The target was a TNase-like domain-containing protein from Chloroflexota: MTMRYALIVLLLSLLACHSGESRVLTSEPCQTTLCCTACRPVTVGKTIDGDTIDSNEGRIRLFGIDAPEIGEPCYGEAKTELRKLSGNRIRVEEGPRSTDNFQRLLYYAYTESGESIDEHLIAKGLAEAWRRDGQHKDHLISVQKLSLRSEKGCLWK

The starting design was a minibinder of 66 residues: QPMPPALYFRLLRRIRYFLLLQNGGGNPAARRRRRRARDRLPPQYDEQDMAEDLAELIRHHRRHQQ

Folding the sequences together gives this model.
Amino acid sequence: MTMRYALIVLLLSLLACHSGESRVLTSEPCQTTLCCTACRPVTVGKTIDGDTIDSNEGRIRLFGIDAPEIGEPCYGEAKTELRKLSGNRIRVEEGPRSTDNFQRLLYYAYTESGESIDEHLIAKGLAEAWRRDGQHKDHLISVQKLSLRSEKGCLWK
Amino acid sequence: QPMPPALYFRLLRRIRYFLLLQNGGGNPAARRRRRRARDRLPPQYDEQDMAEDLAELIRHHRRHQQ
């Protein structure tokens, strides 16, 4: 295996990295692009709506999304999906702020297996990506753009 | 591409609730309306976010007139 072959393999690896960067934000073993298997677990209970859930630490508002409120189209679907994804425990990741102006806890949320709940809800057309800030803002916006083009999910019809 | 109806109504909702927060009154009904609006806006929604939502509605309206 000469230096010539090592250079070719290196160049091919660089090309693969360029095409793969937008799909995986971490090297975690999970099925969503955004994933956190090491994030801190939290016990959760009642689902309030598609972006709000009660927990043993207080009321959690999902940082990366804005879901329909009661009385809006898609409220029931979004709430049901959050409840399904959450089960009894989620994993949480802090964003740029710990609480909102209403004293809710702000977290990006993950399933117990580490799959992003924020990303799932956007991909299914049940929530909009929060556009202003946060470490996952650009990724979540790109998920929304792809999901919107499908014209399937409740919010995209 | 036309804006889906659900998204259109969400933009209007956010703008309406933000404007309700700006229109203060001391009476109990006004305070209840403001509390409801605060509970239903995205976290940290401010005047810049409202301006961006309004701009998107204007762009959508202009596309529909063509």

The site lay mostly on the target's loops. It combined an acidic patch (Asp66, Glu69, Glu72 and Glu128), a basic stretch (Arg131 and Arg132) and scattered nonpolar side chains, including Pro73, Phe102, Trp130, Leu155 and Trp156. The binder's first helix ran past the acidic patch, its second reached Phe102, and the following loop and third helix approached Trp130 and Arg132.

Every structure and binding outcome here was predicted by computer, and none came from an assay. Each mutant was built from, and compared with, the best design up to that point, called the parent sequence.

The first mutant combined Arg10Tyr, Arg38Leu and Arg40Ser, and per the model it probably lowered affinity for the target. In the binder's first helix, Arg10 had formed salt bridges with target Asp66, Glu72 and Glu128, plus hydrogen bonds to the backbone of Asp66 and Ala67. In the second helix, Arg38 had rested against target Phe102, and Arg40 against target Glu69. The mutant could not be placed reliably. Losing so much positive charge near an acidic patch may have hurt, but no single edit could be blamed.

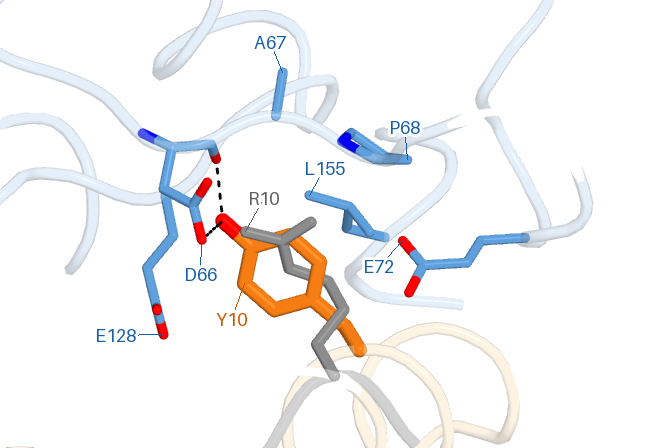
Arg10Tyr, with the old side chain in gray, the new one in orange, and target residues including Asp66, Glu72 and Glu128 in blue. Dashes in these pictures mark polar contacts in a single prediction; the discussion ignores those that don't recur across predictions.

The binder with Pro4Glu was expected to bind less avidly than the parent sequence. Pro4, in the loop before the first helix, had leaned on target Trp156 and Lys157. With glutamate there, no dependable arrangement emerged. A flexible, charged side chain was plausibly a poor substitute for a compact ring against tryptophan, even with a lysine nearby.

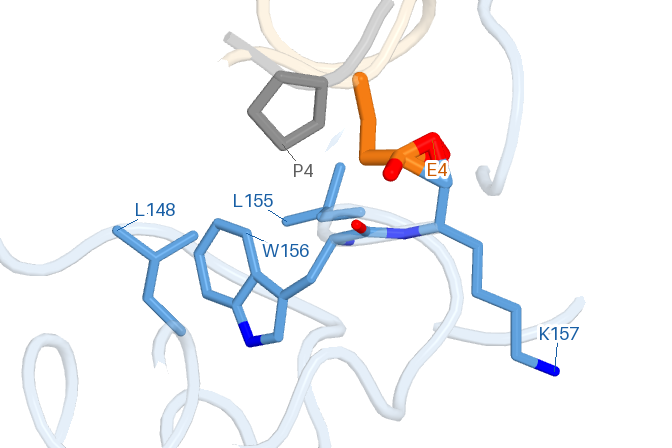
Pro4Glu beside target Leu155, Trp156 and Lys157.

In the mutant carrying Arg14Leu, Arg40Lys and Asp46Leu, the predicted bond with the target was weaker than in the parent sequence. Binder Arg14, in the first helix, had paired with target Asp66 and Glu128, while the binder's loop residue Asp46 had paired with target Arg132. Leucine could supply neither charge, which seemed a likelier cost than the conservative swap at position 40. The mutant's position on the target was too uncertain to check this.

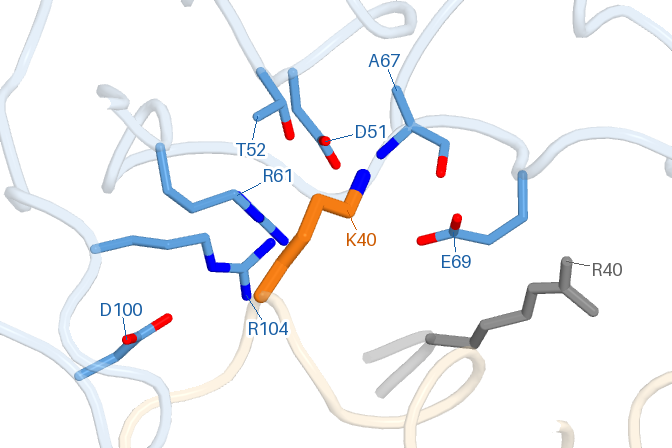
Arg40Lys, overlaid on the parent's pose, near target Glu69, Asp100 and Arg104.

Together, Arg14His, Arg38Tyr and Asp39Tyr weakened computed binding. Histidine, shorter than arginine and mostly neutral, was unlikely to preserve the salt bridges of binder Arg14. The tyrosines added bulk to the second helix, where Arg38 had met target Phe102 and Asp39 had only grazed target Glu69, Phe102 and Arg104. No trustworthy complex was obtained, and the effects could not be separated.

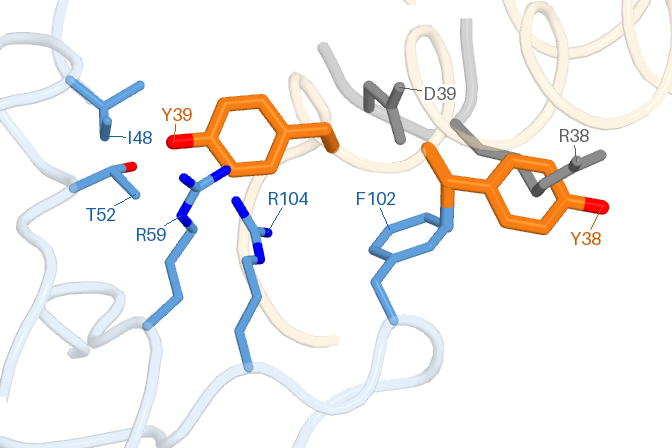
Arg38Tyr and Asp39Tyr with target Arg59, Phe102 and Arg104.

Per the model, Arg14Gln alone probably lowered affinity. Glutamine kept the position polar but removed the charge that had attracted target Asp66 and Glu128, and the binder no longer settled into a clear orientation. This single edit suggested that position 14 needed arginine's charge, its reach or both.

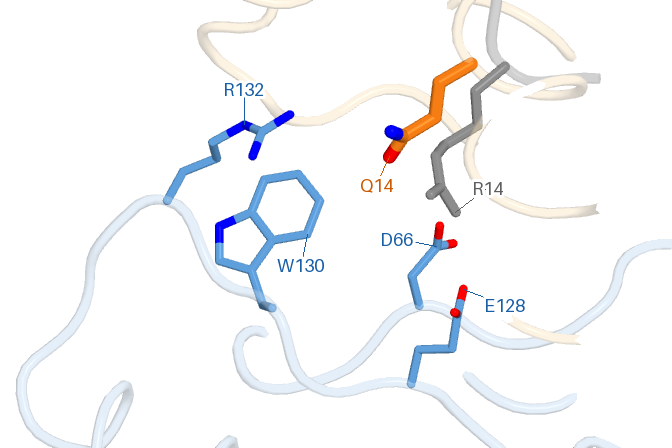
Arg14Gln among target Asp66, Glu128, Trp130 and Arg132.

With Leu41Phe and Pro42Ile, the binder was expected to hold the target less tightly than the parent sequence did. Both edits fell in the loop after the second helix, where Leu41 had made no lasting contact and Pro42 had nestled against target Asp66 and Trp130. The new contacts could not be read with confidence. Proline may have held the loop in a useful shape, although the larger phenylalanine could also have disturbed it.

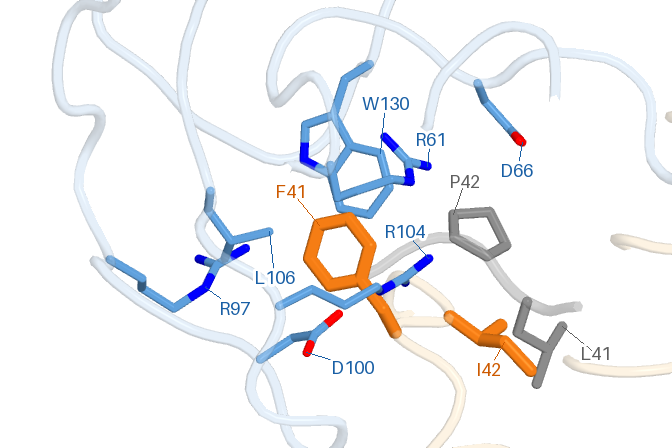
Leu41Phe and Pro42Ile near target Arg61, Asp66 and Trp130.

In the mutant with Pro5Tyr and Arg10Ser, the modelled bond was about as strong as in the parent sequence. The extensive network of binder Arg10 gave way to a hydrogen bond from Ser10 to target Glu128. Meanwhile, binder Tyr5 lay against target Pro73, whereas Pro5 had merely brushed target Lys157. Binder Phe9, Pro43 and Asp49 also gained contacts with target Pro73, Asp100 and Trp130, respectively. The added packing may have offset the lost salt bridges, so Arg10 appeared replaceable in this setting. Neither edit was kept.

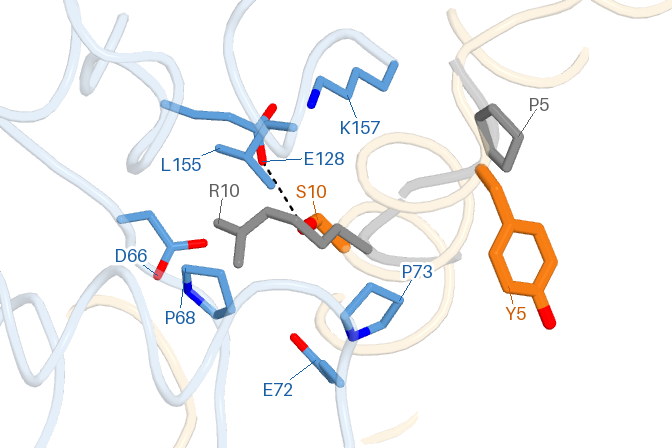
Pro5Tyr and Arg10Ser with target Asp66, Glu72, Pro73 and Glu128.

The combination of Pro4Leu, Leu7Gln and Arg10Glu weakened predicted binding. Binder Leu7, in the first helix, had sat against target Glu128 and Trp156, sharing the tryptophan with Pro4. Glutamine made that surface more polar, while Glu10 put a negative charge where the target was already acidic. Either could have been costly, as could losing the proline, but the model found no convincing placement.

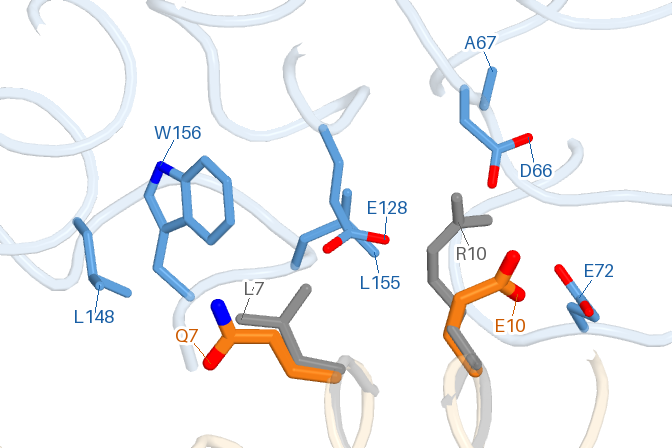
Leu7Gln and Arg10Glu, overlaid on the parent's pose, with target Asp66, Glu72, Glu128 and Trp156.

Per the model, Arg13Asn probably boosted affinity, and by a large margin. Binder Arg13, in the first helix, had formed salt bridges with target Asp66 and Glu72. Asn13 instead made a hydrogen bond to Glu72, and binder Phe9 gained contact with target Pro73.

Why would giving up salt bridges help? Binder Arg10, Arg13 and Arg14 had all converged on target Asp66, so one reading was that a short, neutral side chain relieved crowding and repulsion among them while still engaging Glu72. Arg13Asn was carried forward into the new parent sequence.

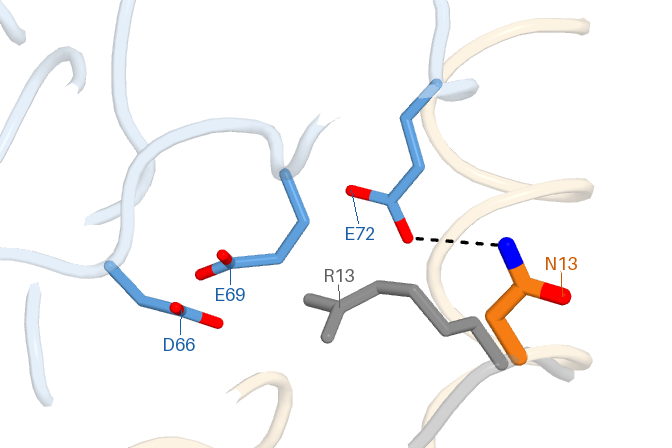
Arg13Asn beside target Asp66, Glu69 and Glu72.

The binder with Phe9Leu, Arg14His and Arg40Lys was expected to bind far less avidly than this new parent sequence. Binder Phe9 had covered target Glu72 and Pro73, and Arg40 had touched target Glu69. Arg14 had bridged to target Asp66 and Glu128, despite the like charge of target Arg131 nearby. The mutant had no reliable docked structure. Its outcome agreed with the earlier replacements of Arg14, though the other edits may have contributed.

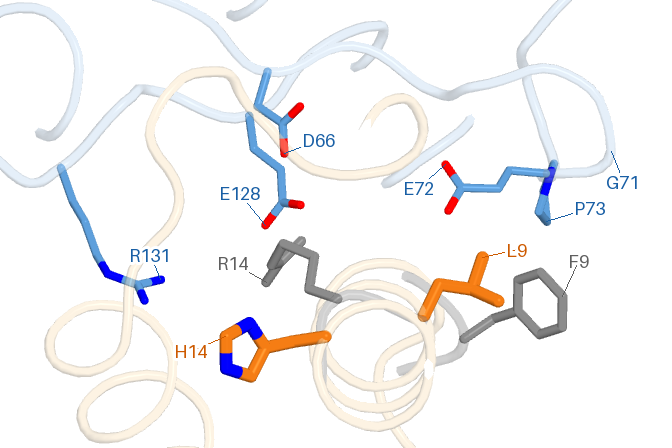
Phe9Leu and Arg14His, overlaid on the parent's pose, with target Asp66, Glu72, Pro73, Glu128 and Arg131.

In the Asp49Gln mutant, the computed bond was weaker than in the parent sequence. Asp49, in the binder's third helix, had made a salt bridge with target Arg132 and a backbone hydrogen bond with target Arg131. Gln49 lay against target Trp130 and Arg132 but made neither polar interaction. Touching this basic stretch was apparently worth less than matching its charge.

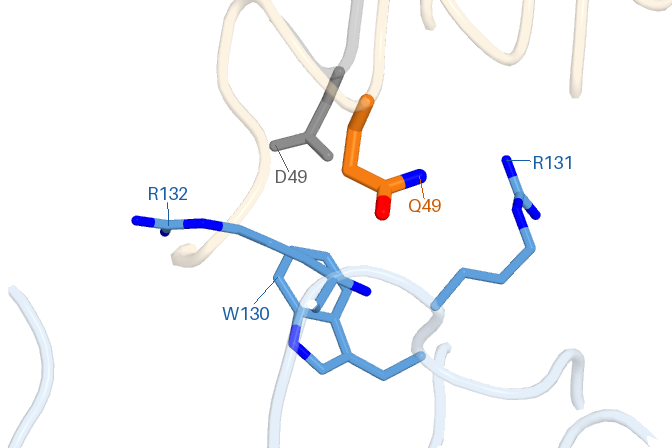
Asp49Gln with target Trp130, Arg131 and Arg132.

Pro43Ala weakened modelled binding. In the binder's loop after the second helix, Pro43 had pressed against target Arg61, whereas Ala43 met target Asp100 and Phe102. The new contacts evidently did not compensate, perhaps because proline's rigid ring also helped hold the loop in place.

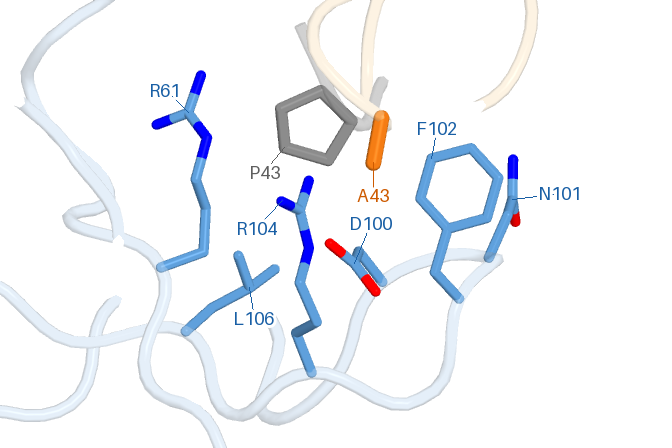
Pro43Ala near target Arg61, Asp100, Phe102 and Leu106.

Per the model, Leu7Phe with Gln44Thr probably lowered affinity. Binder Leu7 had fitted against target Glu128, Leu155 and Trp156, and Phe7 kept Glu128 and Trp156 but lost Leu155. At loop position 44, the binder's contact moved from target Arg97 to Trp130. A flat aromatic ring may have fitted less well than branched leucine, but the threonine could equally have been responsible.

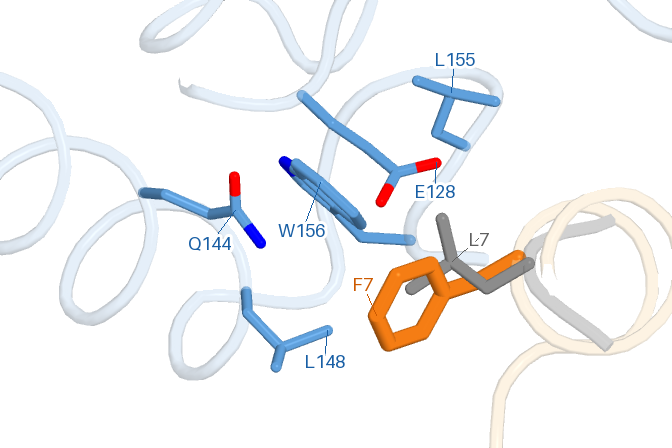
Leu7Phe among target Glu128, Leu148, Leu155 and Trp156.

The binder with Gln48Glu was expected to bind about as avidly as the parent sequence. Gln48, in the third helix, had rested on target Arg132, and Glu48 added a salt bridge to that contact. Elsewhere, binder Asp39 gained contact with target Phe102, while binder Glu52 traded its salt bridge with target Arg131 for simple packing. The gains and the loss may have cancelled, and the edit was not kept.

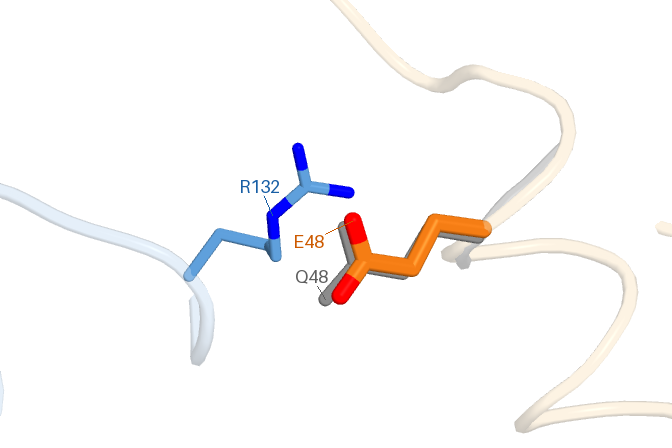
Gln48Glu beside target Arg132.

In the mutant with Arg38Ala and Asp39Glu, the predicted bond was stronger than in the parent sequence. Binder Ala38 still touched target Phe102, so that contact did not require a long, charged side chain. Binder Glu39 now lay against the same ring, which Asp39 had only skimmed. Glutamate's extra methylene plausibly supplied the reach, although neither edit was tested alone. Both joined the parent sequence.

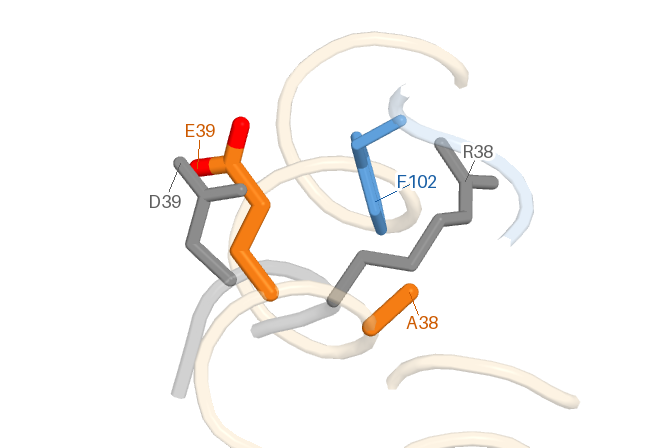
Arg38Ala and Asp39Glu beside target Phe102.

Together, Pro2Thr, Gln44Gly and His61Glu strengthened predicted binding. Binder positions 2, in the opening loop, and 61, in the third helix, had no persistent target contact before or after. Binder Gln44 had leaned on target Arg97, while Gly44 only brushed Arg97 and Trp130. The contacts did not explain the gain. Glycine might have eased the loop's turn, or the other edits might have acted indirectly. All three were kept.

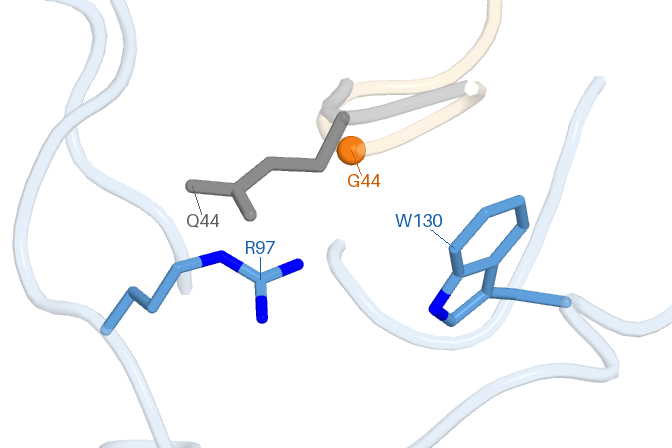
Gln44Gly near target Arg97 and Trp130.

The best design overall carried Pro2Thr, Arg13Asn, Arg38Ala, Asp39Glu, Gln44Gly and His61Glu. Its interface was modelled with confidence, and it was predicted to bind far better than the starting design.

Its sequence was: QTMPPALYFRLLNRIRYFLLLQNGGGNPAARRRRRRAAERLPPGYDEQDMAEDLAELIRHERRHQQ

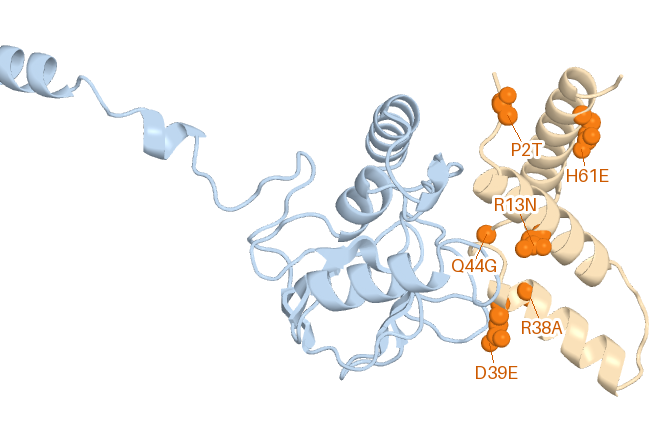
The whole final complex, with the target in pale blue, the binder in pale orange and the side chains that differ from the start as orange spheres.

Across these mutants, the predictions favored a first helix that met the target's acidic patch with well-placed positive charge. That meant arginine at binder position 14, facing target Glu128, and a short, neutral asparagine at 13, facing target Glu72. Binder Arg10 reached target Asp66, Glu72 and Glu128, though serine there was tolerated alongside Tyr5. Around this polar core, the nonpolar binder residues Pro4, Ala6, Leu7 and Phe9 covered target Pro73, Leu155 and Trp156.

Further along the binder, the predictions favored alanine and glutamate together at 38 and 39 against target Phe102, with Arg40 retained beside target Glu69. They favored prolines at 42 and 43 against target Trp130, Arg61 and Leu106, while position 44 could do without a side chain. The target's Arg131 and Arg132 were met by acidic binder residues at 46, 49, 52 and 53, and another acid at 48 brought no clear benefit.

The clearest things to avoid, each predicted to weaken binding as a single edit, were neutralizing binder Arg14 or Asp49 with glutamine, putting glutamate in place of Pro4 and trading Pro43 for alanine. Polar or aromatic replacements for Leu7, glutamate or tyrosine at 10, and isoleucine at 42 were also disfavored, but were seen only in company with other edits.